Engineer: The target is a Bola-like protein from Vanilla planifolia: MASRSTNLLSRANRIRQVLQSNLEAIALRLKICHISMLGMLLKGDHEETHFNVKIVSAKFDGQGLVRRHRMVYDLLADELKNGLHAISIVAKTPQESGLA

The starting binder is a nanobody, numbered sequentially along its chain: QVQLQESGGGLVQAGGSLRLSCAASGSISSINFMGWYRQAPGKEREFVAAINYNGITQYADSVKGRFTISRDNAKNTVYLQMNSLKPEDTAVYYCAVGRDFFRGDYYWGQGTQVTVSS

The two are predicted to dock like this:
């Protein structure tokens, strides 16, 4: 799969790379989310574990919301096995973005 | 604070070509995407094409293979080359720019009329 050199990337950069290359996103934004201040005080929050993902791609054309989320989850399967705890997904087509 | 100037619209015969331009000026830091939407009378505004700062493009299915979007980042200008025009392409074409495609980040031009006669 990815070479060992990609293991030097942060989780955020790995997620950006896999989503960008597979969905050819015209717009992609990742935000690392801190769950609580208590979690930060417990010294367990060095890993990037919770993300908000906003993505716009024509690859979502004709796909319902559940399928779009599934497409994103499937691309992130390795991350979900290895410390990614949760993602919040906004997945739109360019048509939908222009109507807002 | 961003002003958009579209140009290049007009009347053309079916099968012909037009090239639209849209120049952005004003407080234009952080423009990431540029694109085109169109609206025909009595219809909803429709996505046509977009290009981001890194040159990634997306097109509506109805224009793929006929239209080409490009941008000049030094001039903050986006272009739409429209070939093999059809009467169905008749619409007012609007330039859109912003930081991303999510709500609240678009600036819109005044529109330029494209009319394709049969």

Where do they meet?

Analyst: Nothing here has been made or tested; structures and outcomes alike are computed. The nanobody's CDR2 lies against target Ile26, and CDR3 reaches the strand residues Arg29 and Lys54 to Val56. Framework Tyr37, Arg45 and Phe47 meet the target helix around Pro94 and Gln95.

Engineer: Does N52D+I56Y gain or lose affinity relative to the start?

Analyst: It loses heavily in the prediction. CDR2's Asn52 hydrogen-bonds to the backbone of target Ile26, while Ile56 only grazes the stretch around target Glu24. The mutant cannot be placed reliably. Added charge or added bulk could be responsible.

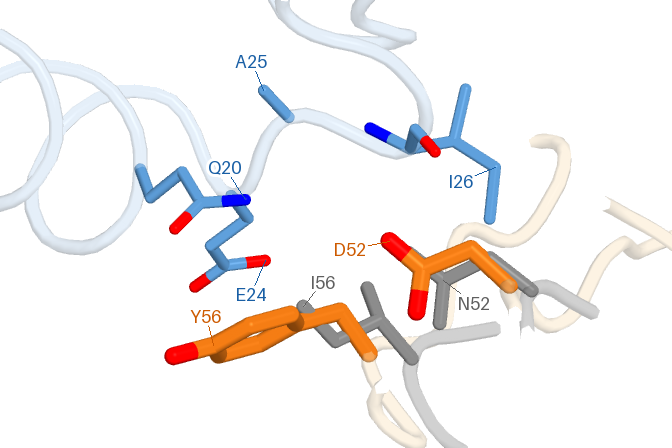
N52D+I56Y near target Gln20, Glu24, Ala25 and Ile26, with old side chains gray, new ones orange and target residues blue. Throughout, dashed lines are the polar contacts of just the one model drawn; the text counts only contacts that most of the models share.

Engineer: Weaker or stronger with N32D+Y106F?

Analyst: Predicted stronger, so both mutations carry forward. CDR1 position 32 has no consistent contact before or after. In CDR3, Phe106 rests against target Ser97 and Gly98, as tyrosine does. The contacts don't explain the gain.

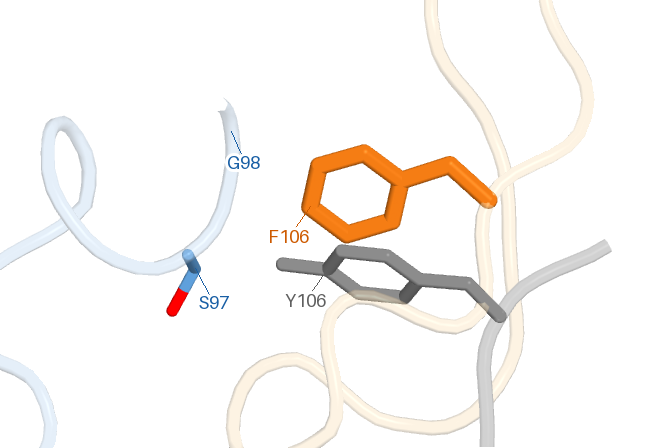
Y106F beside target Ser97 and Gly98.

Engineer: Does binding rise after F102L?

Analyst: No, predicted binding falls sharply. CDR3's Phe102 covers target Ala27 to Arg29 and Lys54 to Val56, and its backbone hydrogen-bonds to Lys92. Leucine yields no dependable complex, perhaps because it cannot span those strands like a flat ring.

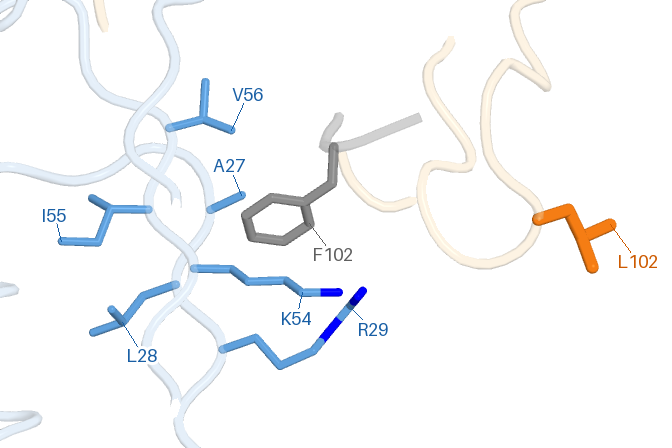
F102L laid onto the earlier pose, by target Ala27 to Arg29 and Lys54 to Val56.

Engineer: Does F102M gain or lose against the best design so far?

Analyst: It is expected to lose much affinity. Of the ring's target partners, methionine keeps only Lys54, and binder Phe101 loses target Ile26 and Ser97. New contacts from binder Asp32 and Asn52 don't compensate. Hydrophobicity alone seems insufficient here.

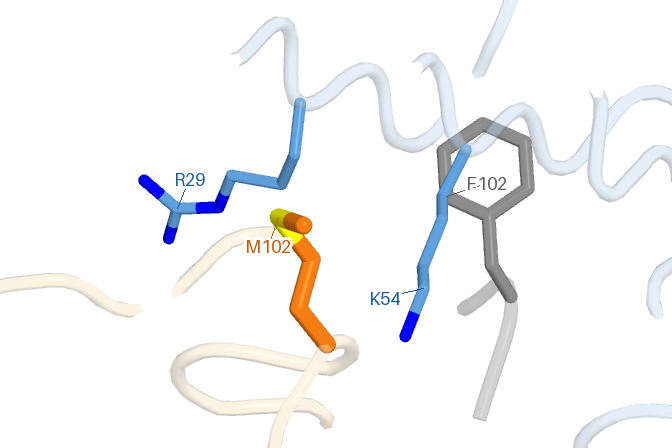
F102M near target Arg29 and Lys54, with the old binder laid onto the new pose.

Engineer: Is A50F+N52I weaker or stronger?

Analyst: Much weaker, by prediction, with no trustworthy pose. Both original CDR2 residues touch target Ile26. Phenylalanine may crowd it, and isoleucine cannot make asparagine's side-chain hydrogen bond.

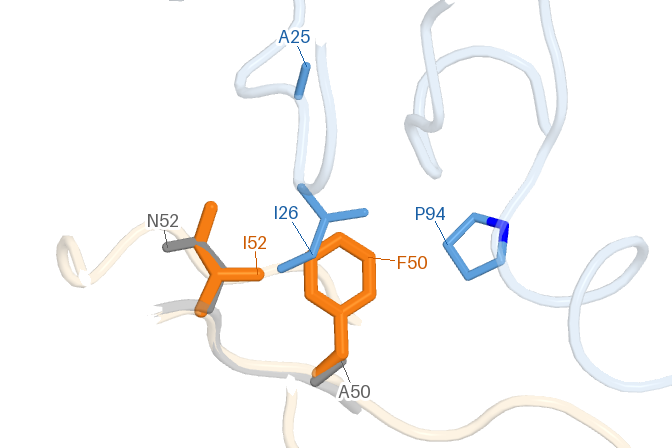
A50F+N52I laid onto the earlier pose, near target Ala25, Ile26 and Pro94.

Engineer: Does T57W+F101R raise binding?

Analyst: No, computed binding drops steeply. CDR2's Thr57 has no lasting contact, but CDR3's Phe101 touches target Ile26, Ala27, Val56, Pro94 and Ser97. The mutant's placement is uncertain. Arginine may suit that largely nonpolar patch poorly, though tryptophan could also be responsible.

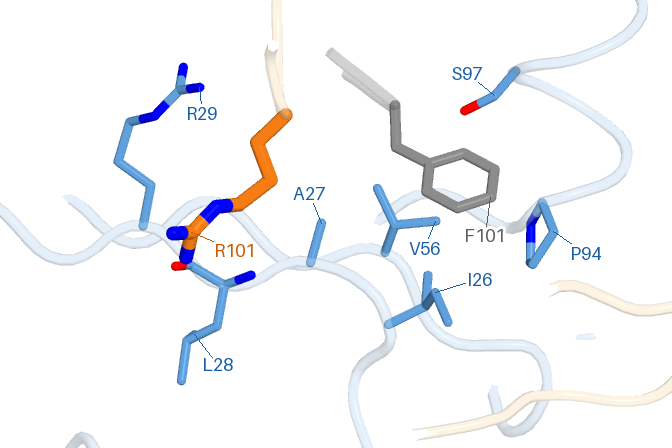
F101R laid onto the earlier pose, among target Ile26, Arg29, Val56, Pro94 and Ser97.

Engineer: Is A50F+F101Y a gain or a loss?

Analyst: A large predicted loss, without a settled pose. Both mutations enlarge side chains touching target Ile26, so crowding is plausible. A50F appears in an earlier losing pair too, so tyrosine cannot be singled out.

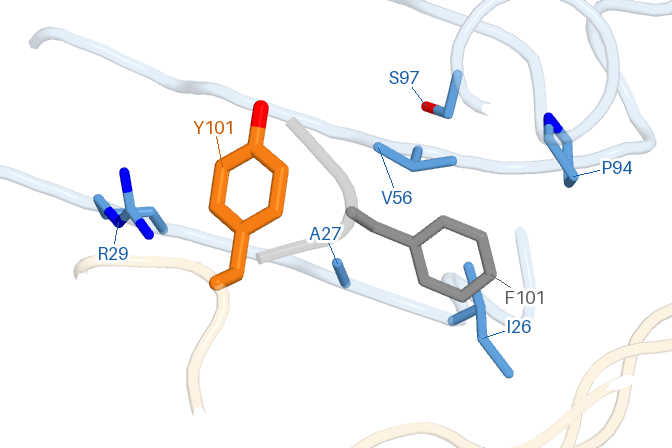
F101Y laid onto the earlier pose, among target Ile26, Ala27, Val56, Pro94 and Ser97.

Engineer: Weaker or stronger with G98S+F101A?

Analyst: Stronger in the model, and both are kept. Binder position 98, in CDR3, has no regular contact either way. Ala101 gives up the ring's packing and merely brushes the target, while binder Asp32 gains contact with target Ala27. Less bulk or a stiffer loop might help CDR3 settle, but the effects aren't separable.

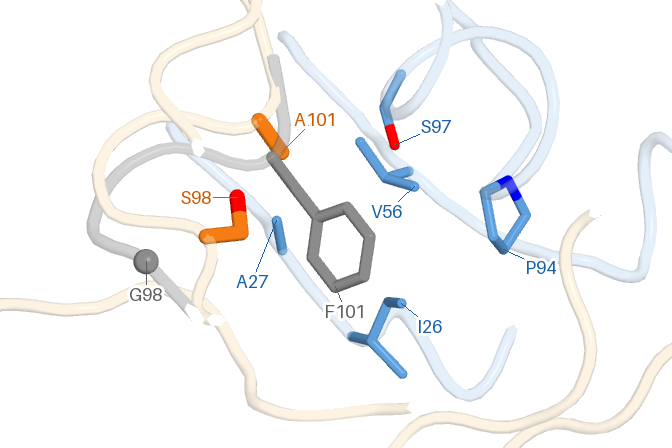
F101A+G98S near target Ile26, Ala27, Val56, Pro94 and Ser97.

Engineer: Does binding rise with F33W+D100P?

Analyst: No, it is predicted to fall a long way. CDR1's Phe33 sits against target Ile26, and CDR3's Asp100 forms a salt bridge with target Arg29. No reliable pose emerges. Proline removes the charge and constrains the backbone, while tryptophan may not fit.

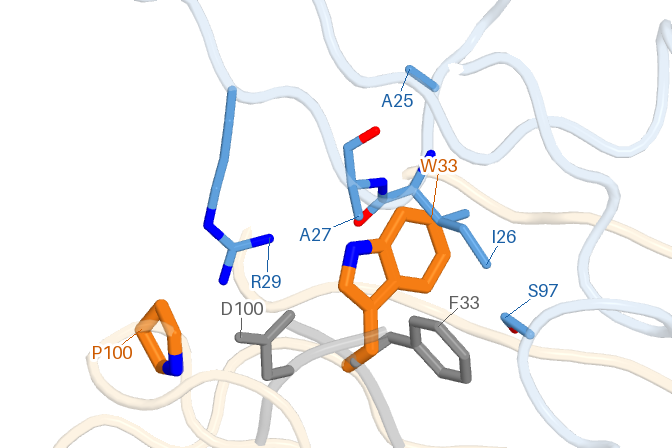
F33W+D100P laid onto the earlier pose, near target Ile26, Ala27 and Arg29.

Engineer: Does F33L gain or lose affinity?

Analyst: It loses substantially in the model, and its position on the target becomes unclear. Leucine is still hydrophobic, so target Ile26 may need phenylalanine's particular shape beside it.

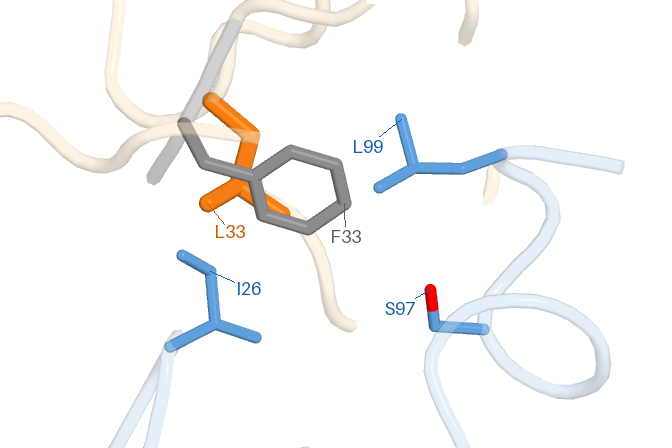
F33L near target Ile26, Ser97 and Leu99.

Engineer: Is Q58N weaker or stronger?

Analyst: Predicted stronger, and it joins the best design so far. In CDR2, Gln58 hydrogen-bonds to target Ser57 and the backbones of Leu23, Glu24 and Ala58. Asparagine keeps the Glu24 and Ala58 bonds and still touches Ile26, while binder Ala101 gains a backbone bond to target Ser97. The shorter amide may seat the binder better despite touching less.

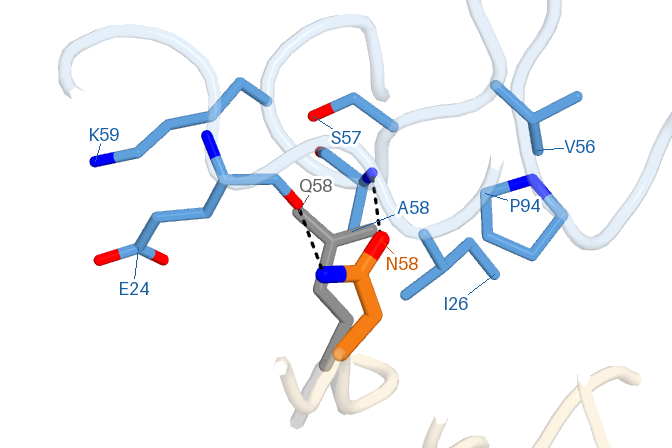
Q58N among target Glu24, Ile26, Ser57 and Ala58.

Engineer: Does N58H raise binding?

Analyst: No, expected binding falls markedly, and the complex is poorly defined. Histidine's ring probably cannot reproduce the amide's hydrogen bonds to the backbone of target Glu24 and Ala58.

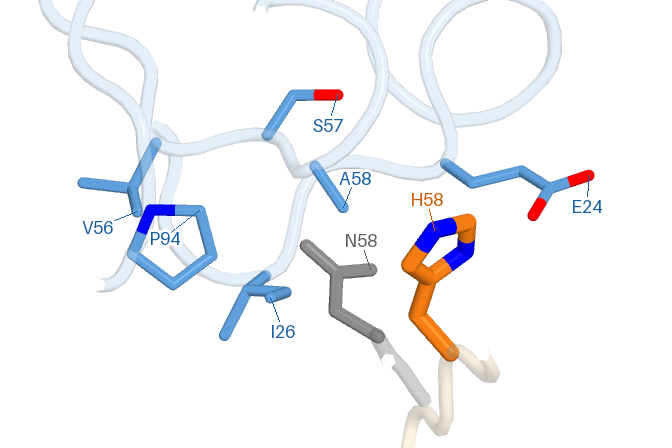
N58H near target Glu24, Ile26 and Ala58.

Engineer: Does D32N+N58Q gain or lose?

Analyst: It loses a great deal of predicted affinity. In the best design so far, Asp32 touches target Ala27 and forms a salt bridge with Arg29; neutral asparagine does neither. Gln58 recovers its wider contacts, but those already accompany the weaker prediction in the Q58N comparison. Both reversions may contribute.

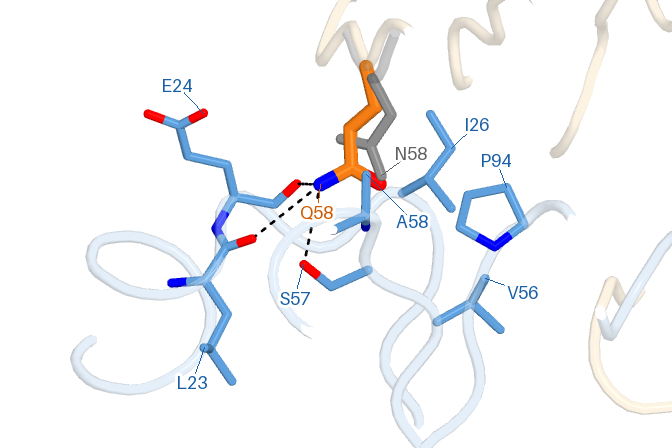
N58Q among target Leu23, Glu24, Ile26, Ser57 and Ala58.

Engineer: Weaker or stronger with I56V+D100Y?

Analyst: Far weaker, as modelled. Valine preserves isoleucine's contact with target Glu24, but Tyr100 loses the Arg29 salt bridge and finds no stable partner. Binder Ala101 also loses its bond to target Ser97. The missing charge is the likelier cause, though it isn't isolated.

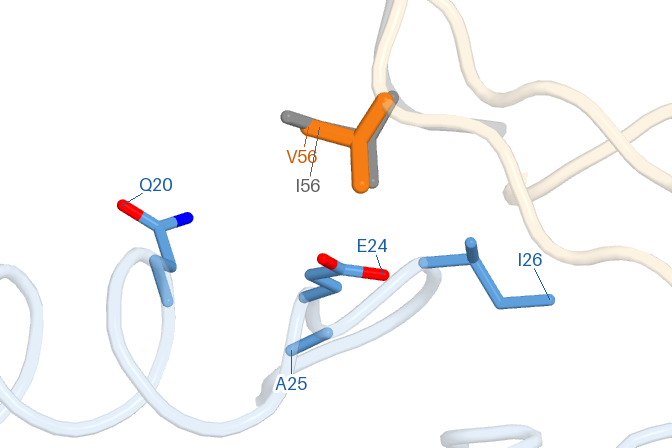
I56V near target Gln20, Glu24, Ala25 and Ile26.

Engineer: Does binding rise after I56S+F102Y?

Analyst: No, the prediction is a steep fall, with no convincing pose. Serine removes hydrophobic bulk beside target Glu24. Tyrosine keeps the ring over target Lys54 to Val56 but adds a hydroxyl that may not fit. Either could matter.

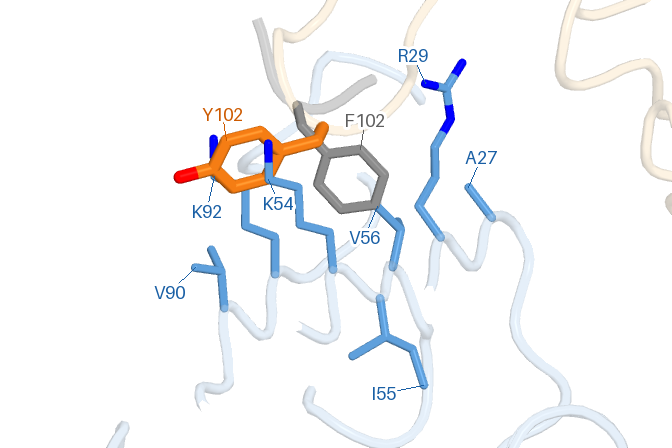
F102Y by target Ala27, Arg29, Lys54 to Val56 and Lys92.

Engineer: Is N52T+A101T a gain or a loss in affinity?

Analyst: A major computed loss. Thr52 still touches target Ile26 but loses the backbone hydrogen bond. Thr101 keeps the bond to target Ser97 and adds contact with Val56, yet binder Asp32 loses target Ala27 and Arg29. Extra packing apparently cannot replace those polar links.

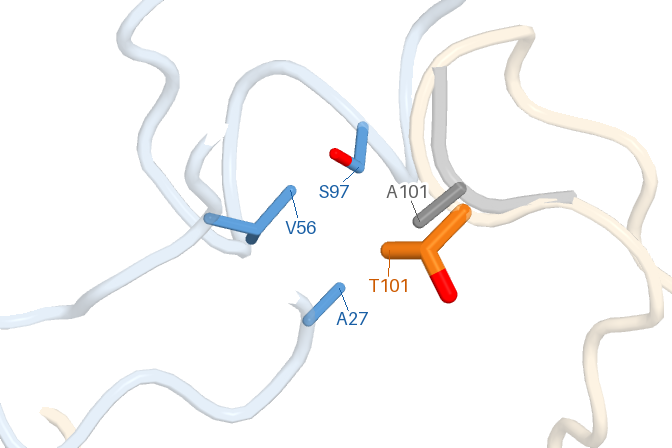
A101T near target Ala27, Val56 and Ser97.

Engineer: Is F33Q weaker or stronger?

Analyst: Predicted much weaker, with no credible placement. A flexible polar amide replaces the ring against target Ile26. Together with F33L, this suggests the spot needs a flat, nonpolar face.

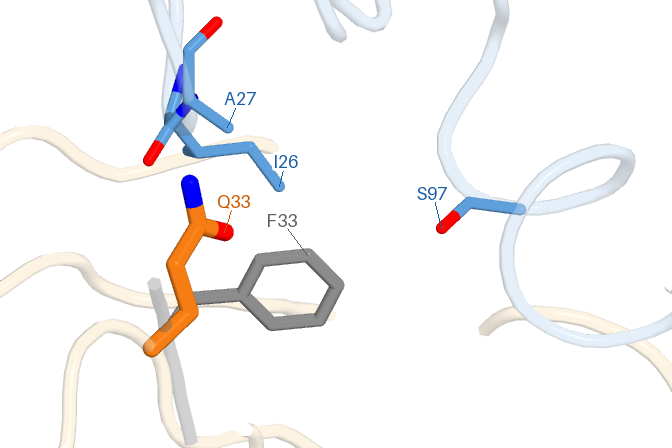
F33Q laid onto the earlier pose, near target Ile26, Ala27 and Ser97.

Engineer: Which design is best overall?

Analyst: The one carrying N32D+Q58N+G98S+F101A+Y106F, with a confidently modelled interface and far stronger predicted binding than the start: QVQLQESGGGLVQAGGSLRLSCAASGSISSIDFMGWYRQAPGKEREFVAAINYNGITNYADSVKGRFTISRDNAKNTVYLQMNSLKPEDTAVYYCAVSRDAFRGDFYWGQGTQVTVSS

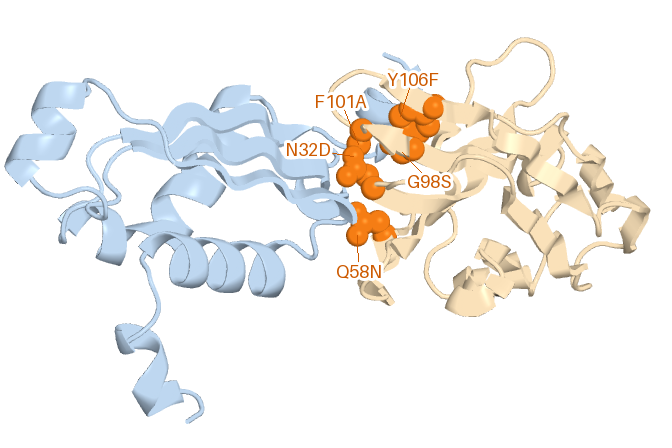
The final complex, target pale blue and binder pale orange, with side chains that differ from the start as orange spheres.

Engineer: What does this target want from a binder?

Analyst: The predictions favor phenylalanine at binder position 33, against target Ile26, and at 102, across the target strands. They favor asparagine at 52 and 58 for hydrogen bonds to the target backbone, and aspartate at 32 and 100 facing target Arg29. Binder Tyr37, Arg45, Phe47 and Phe106 hold the target helix, with Ile56 beside target Glu24. Small Ala101 and Phe106 are favored, though each arrives with another mutation.

They argue against replacing Phe33 or Phe102, putting histidine at 58 and, less certainly because those mutations come in pairs, adding bulk at 50 or removing the charges near target Arg29.